Binder design against a Trifolium TF-B3 domain-containing protein

The target is a TF-B3 domain-containing protein from Trifolium, possibly just one domain of it.

Target sequence: MATERNSLQASPMSFKNSEAKKEANQFTSTLENPHFTIKLKSNHWNVYKPRIQISFARKYLCLKKKIIKLRFDEELWTVNLASYPSEPAVKLSEGWSQFVEENKLQPGDVCVFELFNEEDIVFDVHVFRGRN

Starting minibinder: MLTKQERLDNYYDNIYAIIDIVIDEYPDLSEKERFKKAAEYLKGLKEKLEKRGFKLKFDDKKGTYYIINPDGTKEYIALDDLEEFLKENQ

Predicted structure:
Amino acid sequence: MATERNSLQASPMSFKNSEAKKEANQFTSTLENPHFTIKLKSNHWNVYKPRIQISFARKYLCLKKKIIKLRFDEELWTVNLASYPSEPAVKLSEGWSQFVEENKLQPGDVCVFELFNEEDIVFDVHVFRGRN
Amino acid sequence: MLTKQERLDNYYDNIYAIIDIVIDEYPDLSEKERFKKAAEYLKGLKEKLEKRGFKLKFDDKKGTYYIINPDGTKEYIALDDLEEFLKENQ
């Protein structure tokens, strides 16, 4: 009789667990609207100024600094976009840390940003928690 | 079919994902030092993959990376997912 049930199941799998990413991918496969995904990582830089996929930003976001809105749990959050001449990236900046803190996002969580309104740049945010 | 710009954007998305790891780990490095450290970090991940029978390849038509598994199948992967991949495929 096999008695080796390893005890590795005791460790949390939140930010190392691919289940949240798998759930997010399954969800995005049903979306018709433009979207991008951010996986919150353990490093502080990614939590506070996540980089938006460059190809998405080039298609749907203006090159100059912009304010966008995130819709989550029937509330709206104003977040600034930052870009820098020395790199081809657009980042979520002012307002993002407040969204993370107030909605208790943690490393390992996956956020899908569905472009709900292209005219006003409003995203519906779908959160897949890495911890349960 | 991706345009040249789209392929470049995909490539840089991966490179800057590694740079972001380096910035978090070594916040006082200059920009030149960050790129050097990122290259070293990626080289180390490639060596760990090869020791486990995996190969990391670049798809120039998509501007993204994929892994060749030991059984010959391939799967696309973001560079900043390589450490988790290694942990899951010991």
């Amino acid at each position: 009789m096999a008695t080796e049930r390893n005890s590795l199941q005791a460790s949390p799998m939140s930010f190392k667990n691919s289940e949240a990413k798998k759930e997010a991918n399954q969800f995005t496969s049903t979306l018709e609207n433009p979207h991008f995904t951010i996986k919150l990582k353990s490093n502080h830089w990614n939590v506070y100024k996540p980089r938006i996929q460059i190809s998405f930003a080039r298609k749907y976001l203006c090159l100059k600094k912009k304010i966008i809105k995130l819709r989550f749990d029937e509330e709206l959050w104003t977040v600034n976009l930052a870009s820098y001449p020395s790199e081809p990236a657009v980042k979520l900046s002012e307002g993002w840390s407040q969204f993370v803190e107030e909605n208790k996002l943690q490393p390992g969580d996956v956020c899908v940003f569905e472009l709900f309104n292209e005219e006003d740049i409003v995203f519906d945010v779908h959160v897949f928690r890495g911890r349960n | 079919m991706l345009t040249k710009q789209e392929r470049l954007d995909n490539y840089y998305d991966n490179i800057y994902a590694i740079i972001d790891i380096v910035i978090d780990e070594y916040p006082d490095l200059s920009e030149k030092e960050r790129f050097k450290k990122a290259a070293e970090y990626l080289k180390g991940l490639k060596e760990k993959l090869e020791k486990r029978g995996f190969k990391l390849k670049f798809d120039d038509k998509k501007g993204t990376y994929y892994i060749i598994n030991p059984d010959g199948t391939k799967e696309y992967i973001a560079l900043d997912d390589l450490e988790e991949f290694l942990k899951e495929n010991q």

All structures and binding outcomes here are computed predictions, and none is an experimental measurement.

Q: What happens with Tyr12→Ile + Asp13→Ile + Asp24→Ala in the binder's first helix?

A: The variant is a far poorer predicted binder. In the starting design, Asp13 lies against the target's Gln53 and Ile54 and hydrogen-bonds to the Ile54 backbone, Tyr12 grazes Ile54, and Asp24 rests on the target's Asn43. None of the new side chains can hydrogen-bond, which may matter, but the variant cannot be placed reliably on the target and no single replacement can be blamed.

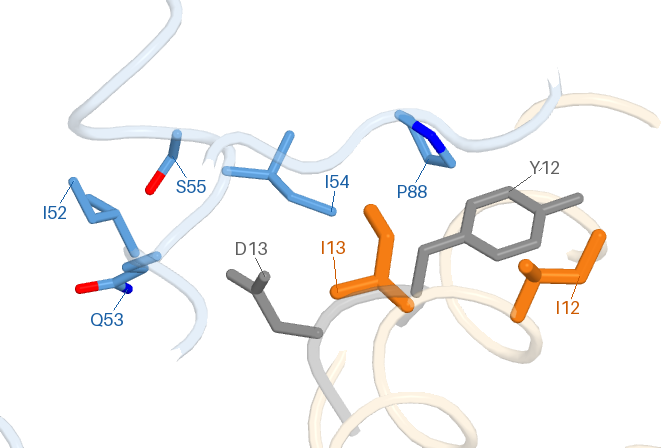
Asp13→Ile and Tyr12→Ile near the target's Gln53, Ile54 and Pro88, laid onto the earlier pose, with old side chains gray, new ones orange and target residues blue. Each close-up shows one of several predicted models, with close polar atoms joined by dashes; only those that persist from model to model count as bonds in the text.

Q: How does Asp9→Glu + Glu84→Lys + Glu88→Ser fare?

A: It scores far below the starting design, and its position is uncertain. Asp9, in the first helix, originally touches the target's Ile54 and Ser55 and forms a salt bridge with Arg58. Glutamate keeps the charge but reaches farther. In the third helix, Glu84 lies against the target's Lys16, where a lysine could be repelled, while Glu88 has no lasting contact.

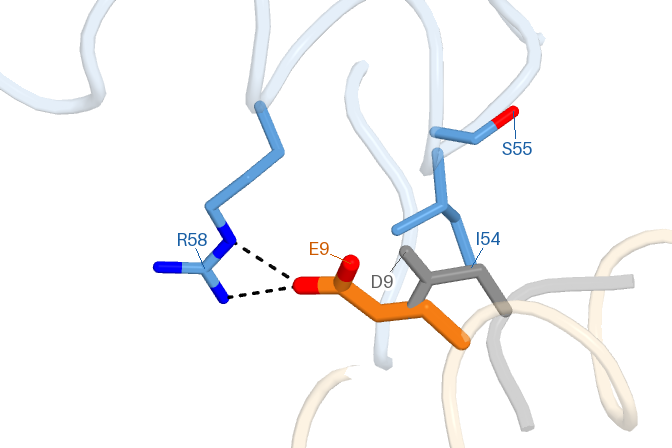
Asp9→Glu beside the target's Ile54, Ser55 and Arg58.

Q: And Asp9→Gln + Glu88→Lys?

A: The calculation strongly disfavors the pair and finds no dependable binding mode. Neutral glutamine cannot reproduce Asp9's salt bridge to the target's Arg58, and Lys88 reverses a charge on the binder's third helix. Either could be responsible.

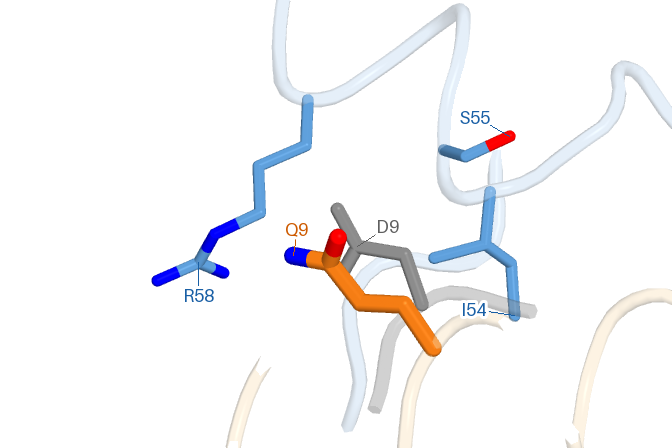
Asp9→Gln with the target's Ile54, Ser55 and Arg58.

Q: What does Glu84→Tyr do alone?

A: Predicted binding is about unchanged. The binder shifts, and position 84 leaves the target's Lys16 to lie against Ser18 and Lys22, hydrogen-bonding to the latter. The binder's Asp80 gains a salt bridge to the target's Lys39. These new contacts bring no net benefit, so the starting design stays.

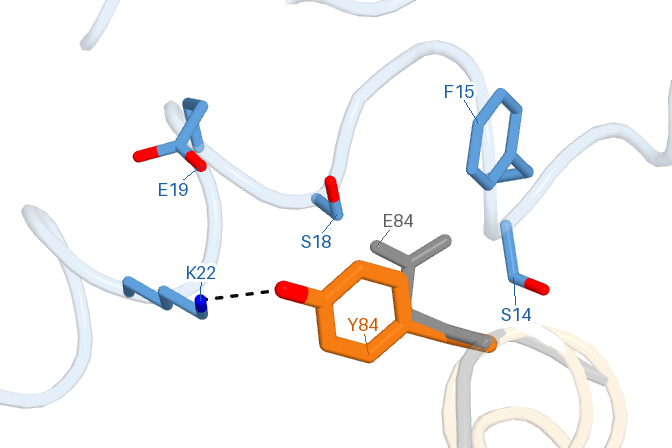
Glu84→Tyr near the target's Ser18 and Lys22, with the old binder laid onto the new pose.

Q: What about Gln5→Glu + Asp13→Leu, both in the first helix?

A: Together they are expected to reduce affinity. Glu5 turns a simple contact with the target's Arg58 into a salt bridge, but the binder's Asp9 loses its own bridge to that arginine. Leu13 touches the target's Arg51 and Gln53 and gives up the hydrogen bond to the Ile54 backbone. As the binder shifts, Asp9 takes up backbone bonds to Ile54 and Ser55, and the binder's Asp81 loses its salt bridge to the target's Lys21. This suggests that the target backbone here seeks an acceptor, which leucine cannot supply.

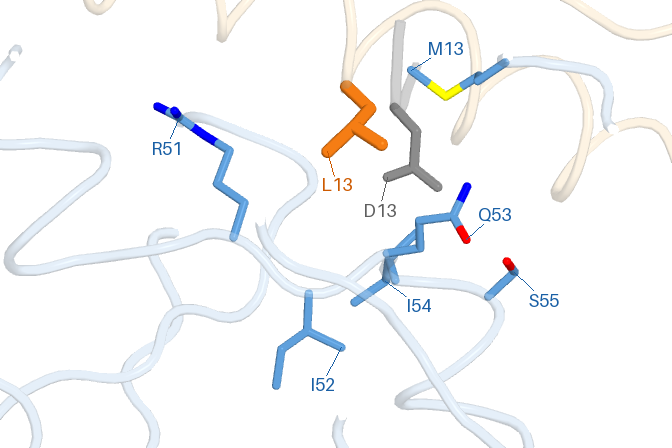
Asp13→Leu beside the target's Arg51, Gln53 and Ile54.

Q: Where does Asp9→Thr + Asp20→Trp + Ile21→Leu land?

A: It lands far below the starting design in the calculation, with no trustworthy placement. These first-helix replacements remove the acids that pair with the target's Arg58 and Arg51, Asp9 and Asp20 respectively. That seems a likelier cause than the mild change at Ile21, which has no steady partner.

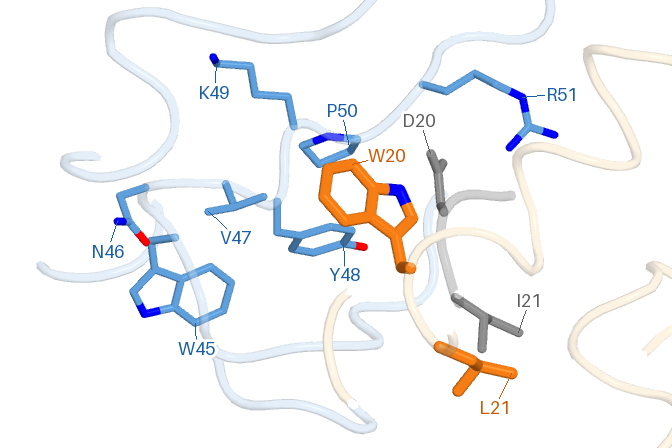
Asp20→Trp and Ile21→Leu near the target's stretch from Trp45 to Arg51.

Q: What does Glu84→Ile do?

A: It gives a better predicted binder, which becomes the best design so far. Position 84 moves from the target's Lys16 to Ser18 and Lys21, on a target helix. A compact hydrophobic side chain plausibly fits against the carbon stem of a lysine, in a way the larger tyrosine may not. The whole binder also resettles: Asp13 gains a hydrogen bond to the backbone of the target's Ser55, and Asp24 meets the target's Lys41 and bonds to the Ser42 backbone. Some of the benefit may therefore arise far from the replacement.

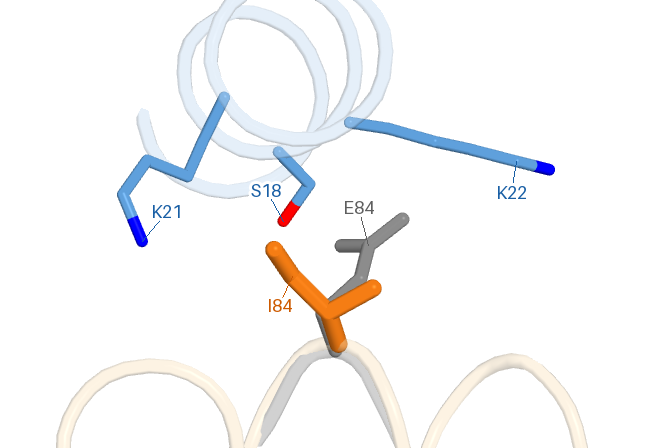
Glu84→Ile with the target's Ser18, Lys21 and Lys22, the old binder laid onto the new pose.

Q: With Ile84 in place, what comes of Arg34→Ile + Lys48→Glu in the second helix?

A: The calculation favors the pair, and both are carried forward. Neither position holds a steady target contact before or after, although the binder shifts and its Tyr41 reaches the target's Pro12. A more negative binder might suit this basic surface, but the contacts do not settle the reason.

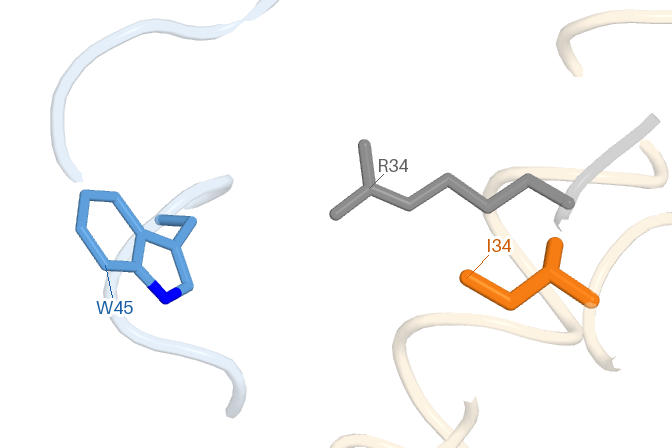
Arg34→Ile with the target's Trp45.

Q: What follows from adding Ile21→Glu + Glu31→Lys + Thr64→Asn?

A: This variant scores above the best design so far and replaces it. Position 21, previously without a partner, now forms salt bridges to the target's Lys39, on a strand, and Lys41, in a loop. Positions 31, in the second helix, and 64, in a strand, stay out of steady contact. The binder's Tyr12 gains the target's Pro88 and Asp24 gains further contact with Ser42, while Tyr16 leaves the target's Ile54. An acid facing the lysines is the natural explanation, though it is not tested alone.

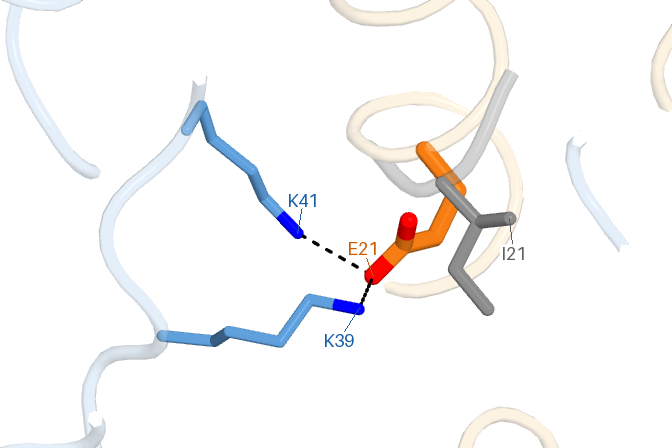
Ile21→Glu with the target's Lys39 and Lys41.

Q: Does Glu83→Asp, in the third helix, make a difference?

A: The prediction hardly moves, and the replacement is not kept. Glu83 lies against the target's Met13, whereas the shorter aspartate only brushes Phe15. The Met13 contact appears to contribute little.

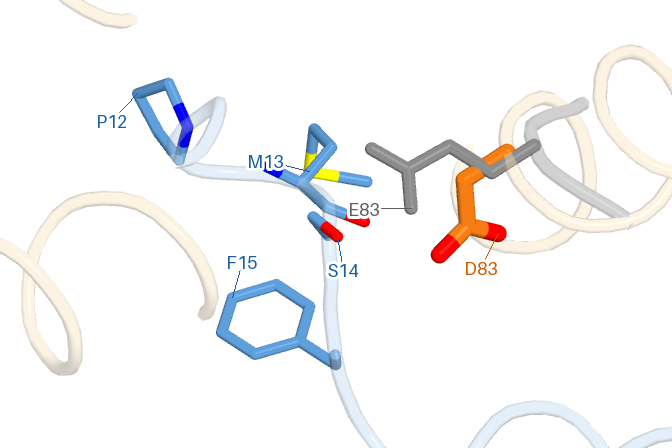
Glu83→Asp beside the target's Met13 and Phe15.

Q: What if the binder's position 34 is reverted, Ile34→Arg?

A: The variant scores about level with the best design so far, so Ile34 stays. Neither side chain engages the target steadily. This hints that Lys48→Glu mattered more in the earlier pair, although the binder has changed since then.

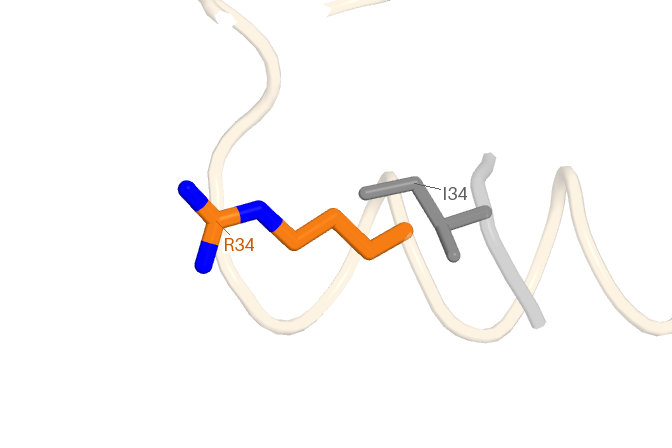
Ile34→Arg, with no target residue near enough to be drawn.

Q: How does Asp20→Gln + Glu83→Asp compare?

A: It is a poorer predicted binder. Gln20 loses the salt bridge to the target's Arg51 and only skims Asn43 and Asn46, while Asp83 moves from the target's Met13 to Ser14. In the shifted complex, the binder's Asp13 pairs with Arg51 instead, but Tyr12 leaves the target's Pro88 and Asp24 loosens its hold on the Ser42 and Asn43 loop. Since Glu83→Asp alone is neutral, the lost charge at position 20 is the likely cause.

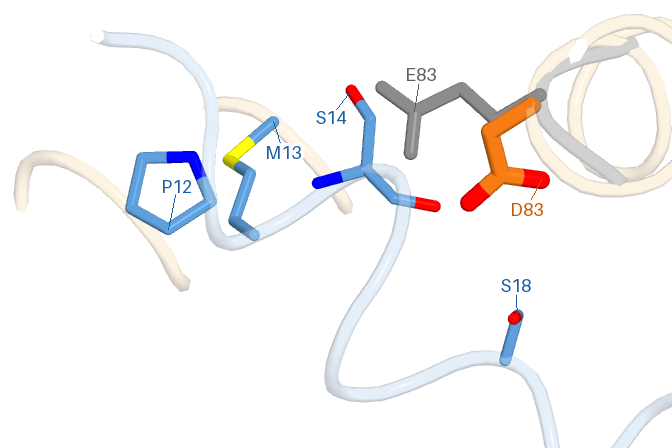
Glu83→Asp near the target's Met13 and Ser14.

Q: What is the effect of Asp20→Trp + Asp24→Tyr?

A: A large drop in affinity is predicted. Trp20 lies against the target's Tyr48 and Arg51, without the salt bridge. Tyr24 still touches the target's Lys41 but loses aspartate's hydrogen bonds to Ser42 and to the Ser42 and Asn43 backbone. The binder shifts, its Tyr16 regaining the target's Ile54 as Tyr12 loses Pro88. Aromatic bulk seems a poor substitute for small acids along these polar loops.

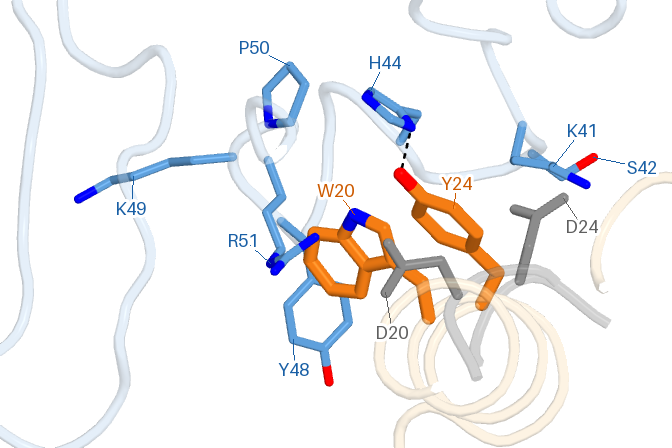
Asp24→Tyr and Asp20→Trp near the target's Lys41, Ser42, Tyr48 and Arg51.

Q: What about Asp9→Gln + Glu88→Asp?

A: The pair is heavily disfavored by the calculation. Gln9 keeps aspartate's neighbors, the target's Ile54, Ser55 and Arg58, but not the salt bridge. Glu88 by now pairs with the target's Lys22, and Asp88 preserves that bridge. The binder's Gln5 and Tyr12 also lose the target's Arg58 and Pro88. Suspicion falls on position 9, though neither replacement is tested alone.

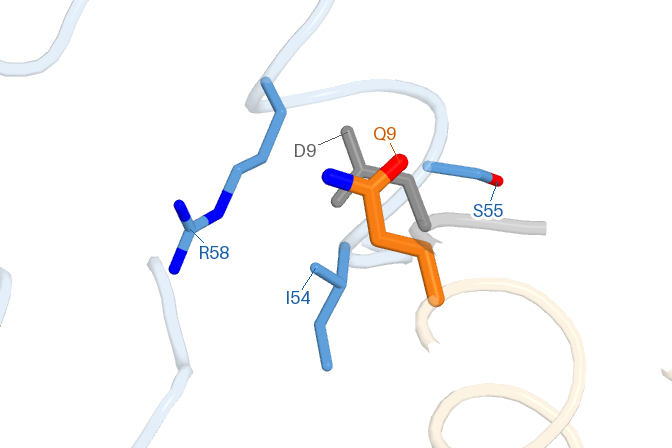
Asp9→Gln next to the target's Ile54, Ser55 and Arg58.

Q: How does Asp28→Gly + Glu83→Asp do?

A: Predicted affinity stays much the same, and neither is kept. Position 28, in a binder loop, has no lasting target contact as either residue. The binder shifts, and Asp83 retains only a faint touch on the target's Met13.

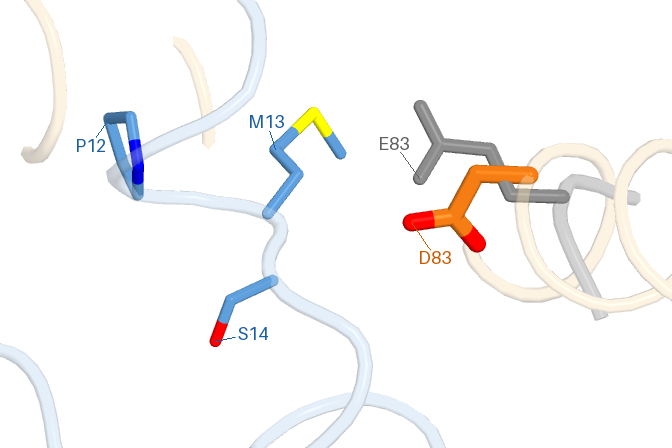
Glu83→Asp with the target's Pro12, Met13 and Ser14.

Q: And Pro70→Lys + Glu83→Asp?

A: The calculation rates it on a par with the best design so far, which stands. Position 70, also in a loop, makes no steady contact either way. The binder shifts and Asp83 trades the target's Met13 for Ser14 and Phe15, again suggesting a tolerant spot.

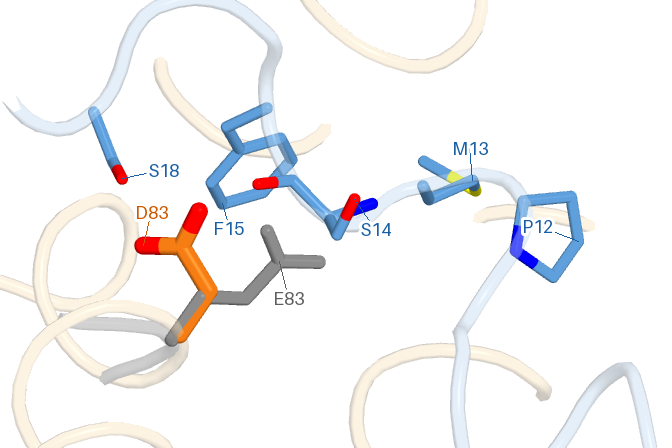
Glu83→Asp near the target's Met13, Ser14 and Phe15.

The best design overall carries Ile21→Glu + Glu31→Lys + Arg34→Ile + Lys48→Glu + Thr64→Asn + Glu84→Ile. It is a far better predicted binder than the start, with a confidently modelled interface.

Final sequence: MLTKQERLDNYYDNIYAIIDEVIDEYPDLSKKEIFKKAAEYLKGLKEELEKRGFKLKFDDKKGNYYIINPDGTKEYIALDDLEIFLKENQ

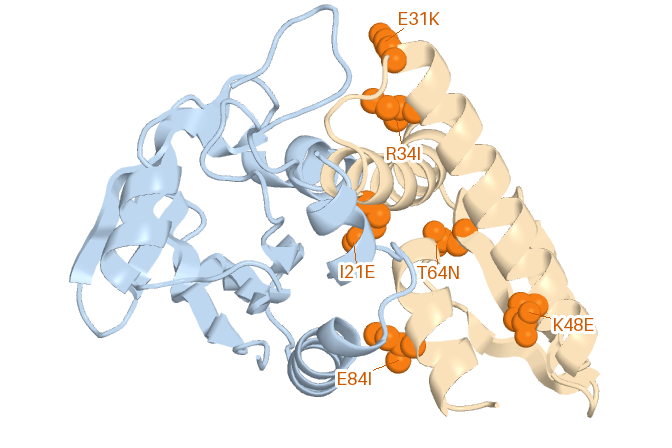
The final complex, with the target pale blue, the binder pale orange and side chains that differ from the start as orange spheres.

For this target, the predictions favor a row of acids along the binder's first helix. Asp9 pairs with the target's Arg58, Asp20 with Arg51, and Glu21 with Lys39 and Lys41. Asp13 accepts hydrogen bonds from the target's backbone at Ile54 and Ser55, and Asp24 does so at Ser42 and Asn43. Among them, the binder's Tyr12 and Tyr16 rest on the target's Pro88 and Arg51.

On the third helix, the predictions favor a compact hydrophobic residue at 84, against the target's Lys21 and Lys22, flanked by Asp81 and Glu88, which pair with those lysines. Position 83 accepts either acid, and the replacements tried at 28, 34 and 70 appear to matter little. Avoid exchanging the aspartates at 9, 13, 20 and 24 for neutral or bulky residues: every variant that alters one is a poorer predicted binder, though always in company with other replacements.